# Swapping antibody side chains against a DUF86 protein

The starting design is an antibody Fv set against a mostly helical surface of a DUF86 domain-containing protein from *Saccharopolyspora*. All structures and binding changes here are computed, not measured.

Target sequence: MLIVAEEGTALDSIDVSAPLRAMVRYGEMALEITPADRADLDSEIDEAALAQCLIIMGDAGKALPASFREENEHIPWTDMIELRDRLRHRYWETTAGLLWREAQAIPRLLPQIRAILGSVESR

Starting design: VH: EVQLEESGPELVRPGTSVKISCKASGYTFTDSIMGWVKQRPGHGFEWIGDILAGYDRITNNEKFRGKAILTADTSSSTAYMQLSSLTSEDSAVYFCARRGLINNGLAYWGQGTSVTVSS VL: DIVLTQAAFSNPVTLGASASISCRSSKSLKQILFGNQLYWYLQKPGQSPQLLIYQASNRASGAPDRFSGSGSGTDFTLRISRVEAEDVGVYYCAQFFDSPSTFGGGTKLEIK

A model of the two together, with the target as the first chain:
């Protein structure tokens, strides 16, 4: 394992691929859990699983260096972290409707996160 | 560049079905949502539904449940909408439109397919 | 269903002046991810719609910089500075906050 002190190279020694892979994995899992029709999100187990997927995506975003997030501002990192905070700390206010509506952003996010991951892994 | 080419105009009889195609190019077809929208004079735009072909995920407007069936063929990058049990109320221009990844809007539109239902 | 309300006609404007078009939503369109799910389109005669503004205030690629959007929650405004003859058409707001996605009835831009 190479450890380098330069700031750009320090980002290389911090494994940004692992958080990005987690976002892809849990984003895809969220799509599998989220029904196309809002009314069909009516299982407490599916709601809990979907909430956890969204939390993990936000946690993964939070684990990325701030400079990396600044270089990729087309991803709404702050919104993802805010959603994660909402789901972890205000769970009594979480509804199936909120979860379903926020999950509609995932098809938009996944291709962009995959593109970032592909760029990182090809270097 | 993104291009969406819809099939040609349709003149059809009541009670029949029609299938409209939308051939996509210039992007990864399976990564983006394709939407379908109806436009009638005096009625504006009505969203029919969306399809995300990579996940076989279809979201329908309840008003069009049973009327419109959305499918896709990933090998040809073509989305389809079949309209069944046609009535004069189905006479309209039908657009396919791709949601932009950055903006999530219907950023890229086909030229529109005119469907005319007459007896 | 979320209803988006627009006046059918803008106040007439002279070429080069500014115009404003309003859209009122029956329900807040504010979402945690990506904010307000409100979009503006222009349909010119004989053409497919063109996306102008996404997420209430962001100008779409290819939209002239004289178009701007503002507003949050339920009240939204499209502003056109220095109106040109090519801006003639019908302007629609649309929401992608909840299913079904819906459009406003459209506002026709009138030039004196």
């Amino acid at each position: 394992m190479l450890i380098v002190a330069e700031e750009g190279t320090a980002l290389d020694s911090i494994d940004v691929s692992a958080p990005l892979r987690a976002m892809v994995r849990y984003g895809e899992m969220a799509l599998e859990i989220t029904p196309a029709d809002r009314a069909d999100l009516d299982s407490e187990i599916d709601e809990a699983a979907l909430a956890q997927c969204l939390i993990i995506m936000g946690d993964a975003g939070k684990a990325l260096p701030a400079s990396f997030r600044e270089e990729n501002e087309h991803i709404p990192w702050t919104d993802m972290i805010e959603l994660r905070d909402r789901l972890r700390h205000r769970y009594w206010e979480t509804t199936a409707g909120l979860l379903w509506r926020e999950a509609q952003a995932i098809p938009r996010l996944l291709p962009q996160i995959r593109a970032i991951l592909g760029s990182v892994e090809s270097r | 560049e993104v291009q969406l080419e819809e099939s040609g105009p349709e003149l059809v009889r009541p009670g029949t079905s029609v299938k409209i195609s939308c051939k996509a190019s210039g992007y990864t077809f399976t990564d983006s949502i394709m939407g379908w929208v109806k436009q009638r004079p005096g009625h504006g735009f009505e969203w029919i539904g969306d399809i995300l072909a990579g996940y076989d995920r279809i979201t329908n407007n309840e008003k069009f449940r049973g009327k419109a069936i959305l499918t896709a063929d990933t090998s040809s990058s073509t989305a389809y909408m079949q309209l069944s049990s046609l009535t004069s109320e189905d006479s309209a221009v039908y657009f396919c439109a791709r949601r932009g990844l950055i903006n999530n809007g219907l950023a890229y539109w086909g030229q529109g397919t005119s469907v005319t239902v007459s007896s | 269903d979320i209803v988006l309300t627009q006046a059918a006609f803008s106040n007439p404007v002279t070429l080069g002046a500014s115009a404003s078009i309003s859209c009122r939503s029956s329900k807040s369109l504010k979402q945690i991810l990506f904010g307000n799910q409100l979009y503006w389109y222009l349909q010119k005669p004989g053409q497919s719609p063109q996306l102008l503004i996404y997420q209430a205030s962001n100008r779409a690629s290819g939209a002239p910089d004289r178009f701007s959007g503002s507003g949050s929650g339920t009240d939204f405004t499209l502003r056109i500075s220095r109106v040109e003859a090519e801006d003639v058409g019908v302007y629609y707001c649309a929401q992608f906050f909840d299913s079904p996605s819906t459009f406003g009835g459209g506002t026709k831009l009138e030039i004196k």

Numbering runs sequentially along each chain. In CDR-L1, light Ile32, Leu33 and Phe34 lie across the target helices bearing Asp79 and Glu102. In CDR-H3, the backbone of heavy Leu101 and Ile102 hydrogen-bonds to target Arg108. CDR-H2 reaches target Leu31 and Thr34, while CDR-L3 rests against target Trp100 and Arg101.

## Trial 1: heavy Asp31→Val and Arg57→Tyr

A quick pass predicts that these swaps hurt binding badly. Heavy Tyr57 trades a hydrogen bond to the target Thr34 backbone for packing against target Leu31 and Pro107, while heavy Val31 only grazes target Pro111. Heavy Leu101 also loses its backbone hydrogen bonds, so the new packing may not repay the polar losses.

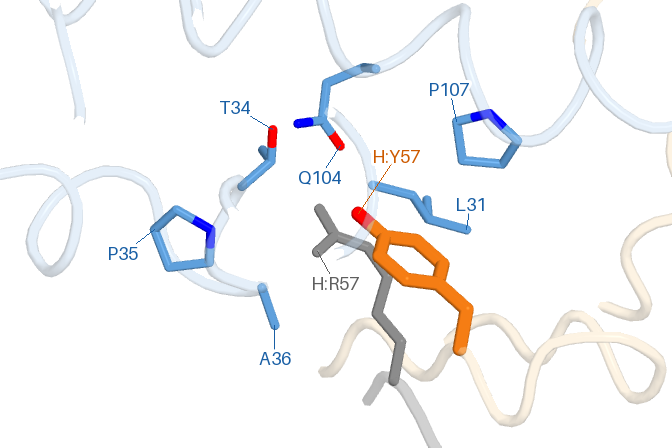
Heavy Arg57→Tyr near target Leu31, Thr34 and Pro107, with the old side chain gray, the new orange and target residues blue. In every panel, a dashed line is a polar contact in that particular model; some don't hold up in repeat predictions, and the text doesn't count them.

## Trial 2: light Phe34→Tyr and Ser99→Pro

Evaluated for binding, this pair is predicted to be unfavorable. Both positions keep their contacts. Elsewhere, heavy Arg57 gains a hydrogen bond and heavy Arg65 loses its salt bridge to target Asp37, leaving no clear explanation.

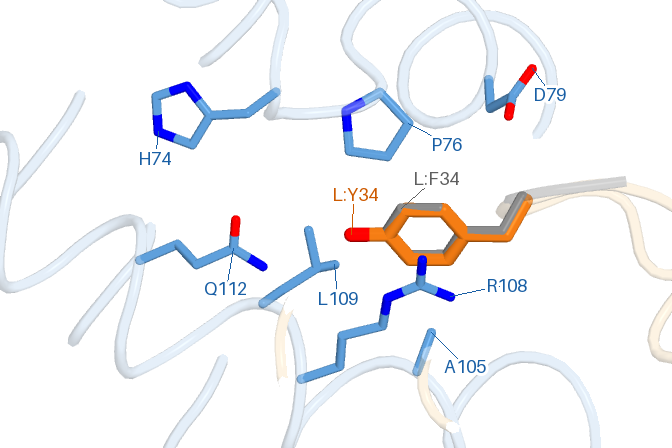
Light Phe34→Tyr among target Pro76, Asp79, Ala105 and Arg108.

## Trial 3: heavy Arg57→Glu and light Leu33→Phe

The consequence here is much weaker modelled binding. No reliable pose emerges. Glutamate reverses the charge and cannot donate arginine's hydrogen bond to target Thr34, while phenylalanine may crowd leucine's space between target Met80, Leu83 and Ala105.

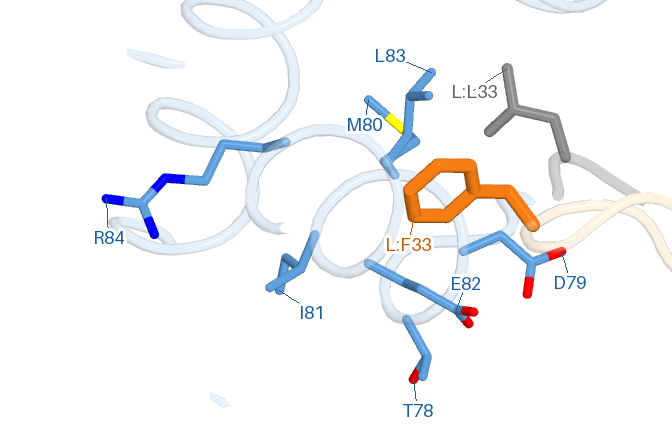
Light Leu33→Phe, laid onto the earlier pose, beside target Asp79, Met80 and Leu83.

## Trial 4: light Gln31→Leu and Phe34→Tyr

In the prediction, these swaps seem to help binding. Light Leu31 gives up glutamine's hydrogen bond to the target Arg101 backbone and lies against target Arg101 and Glu102, whose side chains offer nonpolar stems. Light Tyr34 keeps most of phenylalanine's contacts, and light Asp98 gains a salt bridge to target Arg101. Better fit around that arginine may explain the gain, though neither swap is tested alone. Both carry forward.

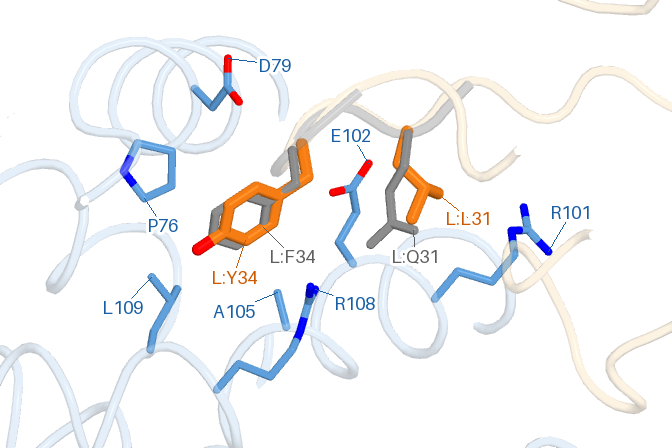
Light Gln31→Leu and Phe34→Tyr with target Pro76, Arg101, Glu102 and Arg108.

## Trial 5: heavy Tyr55→Lys and light Phe97→Tyr

Against the best design so far, the computed call on binding is unfavorable. Light Tyr97 adds a hydrogen bond to target Arg101. Heavy Lys55 still touches target Leu31 but loses tyrosine's hydrogen bond to target Arg114, whose positive charge may also disfavor lysine.

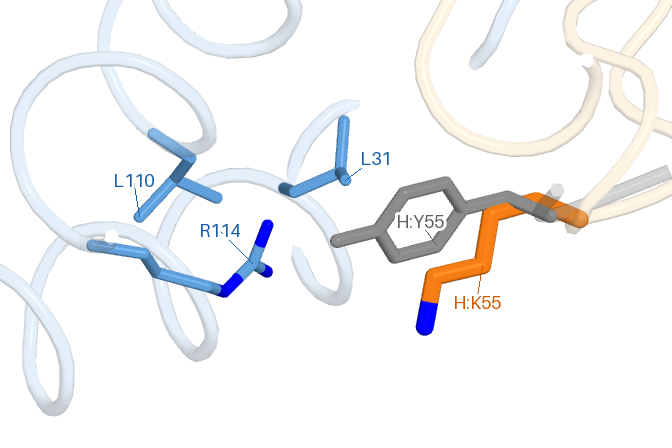
Heavy Tyr55→Lys near target Leu31, Leu110 and Arg114.

## Trial 6: heavy Asn104→Gly and light Leu31→Lys

With these swaps, predicted binding worsens sharply. The complex cannot be placed with confidence. Glycine removes a side chain that rested on target Arg108, and lysine puts a positive charge where leucine met target Arg101, possibly repelling it.

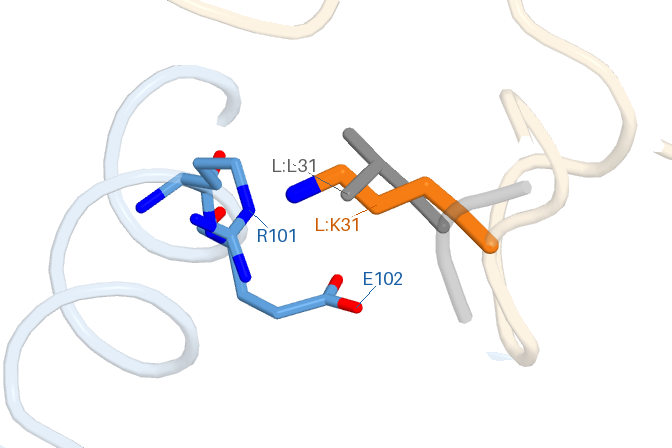
Light Leu31→Lys, overlaid on the earlier pose, beside target Arg101 and Glu102.

## Trial 7: light Phe97→Trp and Asp98→Ala

This pair seems to hurt modelled binding greatly. Light Trp97 meets target Arg101 as phenylalanine does. Light Ala98, however, forfeits salt bridges to target Arg38 and Arg101 and merely brushes target Trp100. Losing that charge pairing is a plausible cause.

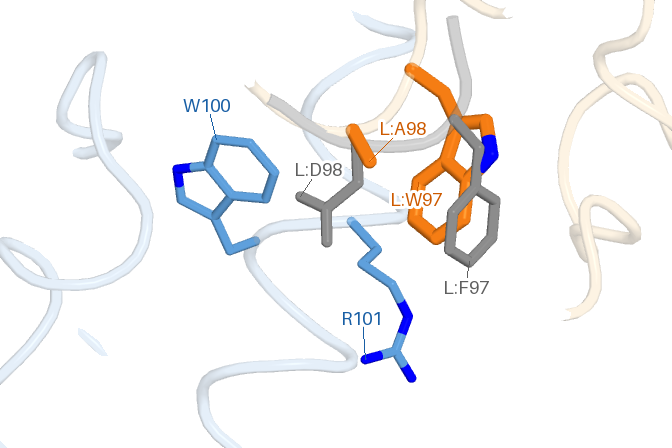
Light Phe97→Trp and Asp98→Ala by target Trp100 and Arg101, with the old binder laid onto the new pose.

## Trial 8: heavy Asn103→Lys and light Gly35→Asp

The predicted verdict on binding is strongly unfavorable. Heavy Asn103 only skims target Arg108, as light Gly35 does target Asp79. Each swap could bring like charges together, but without a dependable pose, repulsion remains an inference.

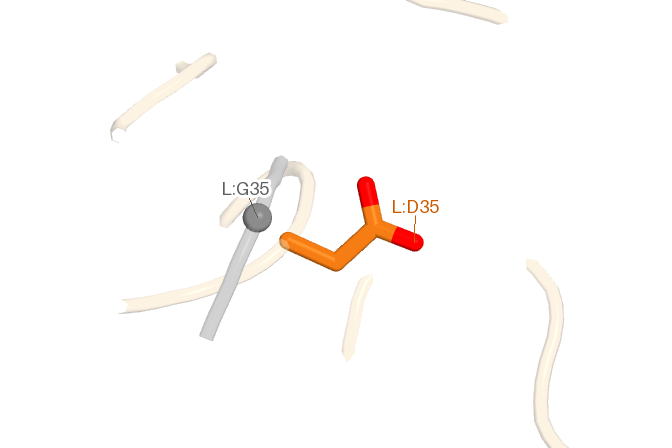
Light Gly35→Asp, with no target residue close enough to draw.

## Trial 9: light Leu33→Ala and Ser99→Met

Here, computed binding falls steeply. The pose is uncertain. Light Leu33 nestles among target Asp79, Met80, Leu83, Glu102 and Ala105, a space alanine is probably too small to fill. Methionine's added bulk beside target Trp100 may also contribute.

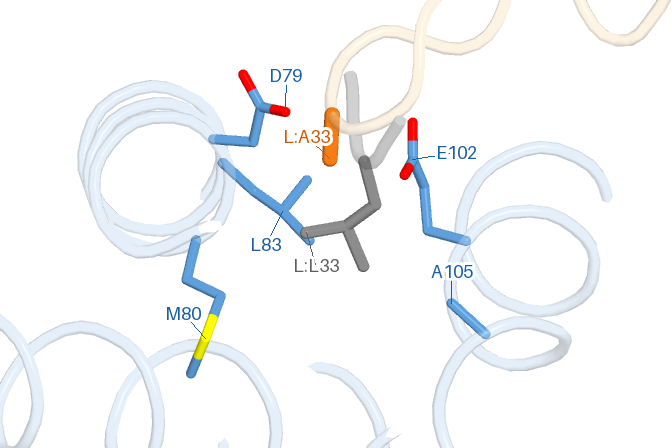
Light Leu33→Ala among target Met80, Leu83 and Ala105.

## Trial 10: heavy Asn103→His and Asn104→Gly

A quick pass predicts that these swaps help binding. Heavy His103 turns a glancing contact with target Arg108 into a hydrogen bond from its own backbone, while heavy Gly104 largely lets go of that arginine. Heavy Leu101 regains packing against target Pro111 and Gln112. Glycine's flexibility may let the loop settle, and its presence here suggests that light Lys31 is the likelier problem in trial 6. Both swaps join the best design so far.

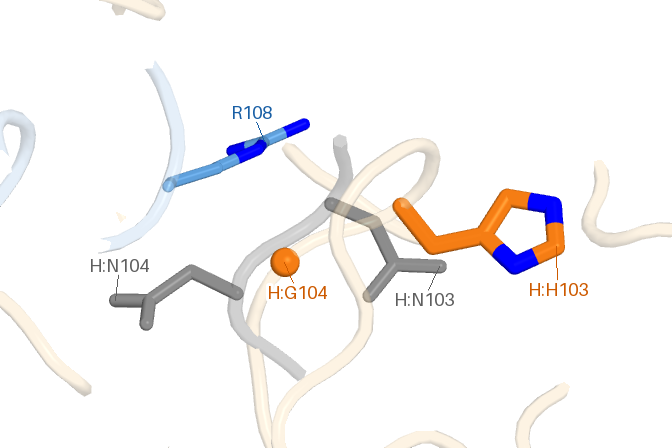
Heavy Asn103→His and Asn104→Gly beside target Arg108.

## Trial 11: heavy Leu101→Pro and light Tyr34→Leu

Evaluated for binding, these swaps are predicted to be very unfavorable. Heavy Pro101 loses backbone hydrogen bonds to target Arg108 and Gln112, retaining only packing on the latter. Light Leu34 keeps target Pro76 and Asp79 but loses target Ala105, Arg108 and Leu109. Proline may distort its loop, and leucine seems to cover less than an aromatic ring.

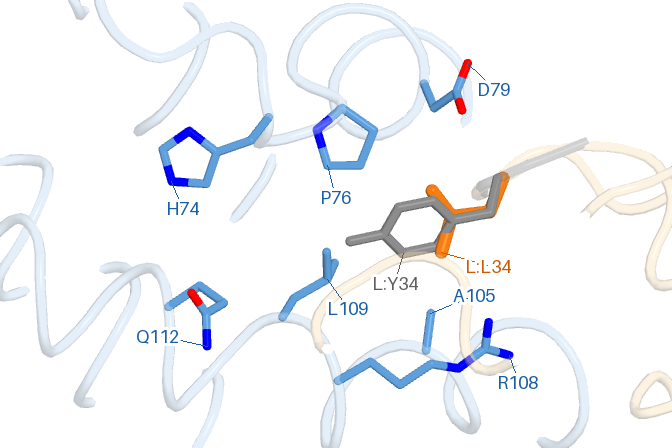
Light Tyr34→Leu among target Pro76, Ala105, Arg108 and Leu109.

## Trial 12: light Gly35→Phe and Phe97→Met

The consequence of this pair is weaker predicted binding. Light Phe35 makes fuller contact with target Asp79, and light Met97 still meets target Arg101. These contacts do not explain the decline.

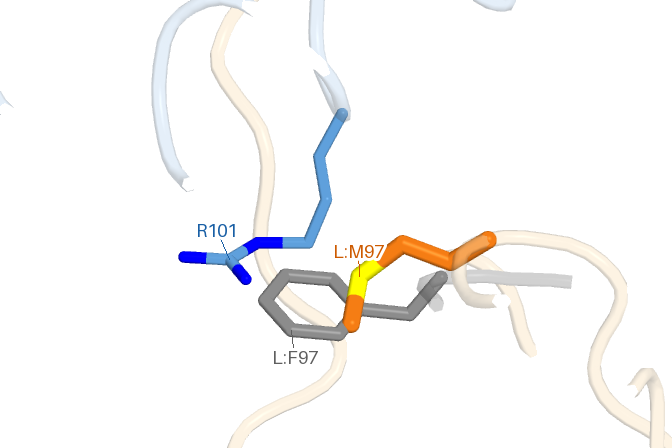
Light Phe97→Met beside target Arg101.

## Trial 13: heavy Arg57→Met and Leu101→Asp

These swaps seem to hurt computed binding severely. No trustworthy pose results. Methionine cannot replace arginine's hydrogen bonds to the backbone of target Leu31, Thr34 and Pro35, and aspartate probably suits target Pro111 poorly compared with nonpolar leucine.

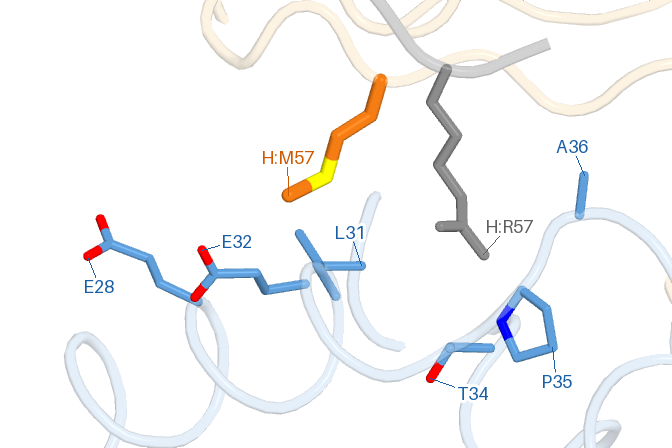
Heavy Arg57→Met near target Leu31, Thr34 and Pro35.

## Trial 14: heavy Ile33→Phe and Gly104→Pro

The modelled call on binding is strongly unfavorable. Heavy Phe33 keeps contact with target Pro107, and heavy Pro104 sits more closely against target Arg108. Yet heavy Leu101 loses its hydrogen bond to that arginine, and heavy Asp31 and Leu52 lose packing, suggesting that bulk or rigidity displaces neighbors.

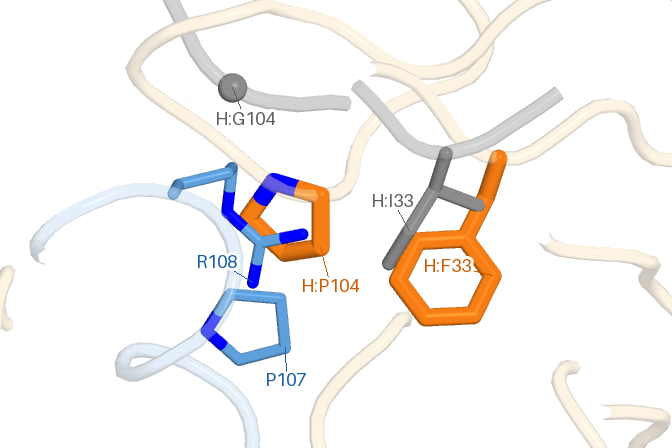
Heavy Ile33→Phe and Gly104→Pro by target Pro107 and Arg108.

## What this target wants

The overall best design, from trial 10, carries light Gln31→Leu and Phe34→Tyr with heavy Asn103→His and Asn104→Gly. It is predicted to bind far better than the start.

Final design: VH: EVQLEESGPELVRPGTSVKISCKASGYTFTDSIMGWVKQRPGHGFEWIGDILAGYDRITNNEKFRGKAILTADTSSSTAYMQLSSLTSEDSAVYFCARRGLIHGGLAYWGQGTSVTVSS VL: DIVLTQAAFSNPVTLGASASISCRSSKSLKLILYGNQLYWYLQKPGQSPQLLIYQASNRASGAPDRFSGSGSGTDFTLRISRVEAEDVGVYYCAQFFDSPSTFGGGTKLEIK

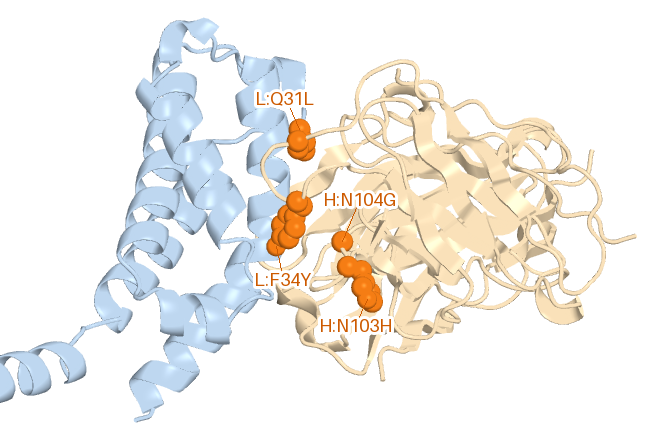
The final complex, with the target pale blue, the binder pale orange and changed side chains as orange spheres.

The predictions favor a hydrophobic CDR-L1 across the target helices: light Leu31, Ile32 and Leu33, followed by an aromatic ring at light position 34. Around target Arg101, they favor aromatic light Phe97 and acidic light Asp98.

On the heavy chain, they favor Tyr55 hydrogen-bonding to target Arg114 and Arg57 donating hydrogen bonds to the target backbone. Nonpolar heavy Leu101 covers target Pro111, in a loop that offers its backbone to target Arg108 and does best with heavy His103 and Gly104 together.

Because every swap comes paired, individual cautions are inferences. The predictions lean against lysine near the target's arginines, acid beside target Asp79, proline in CDR-H3, resizing light Leu33 and replacing heavy Arg57.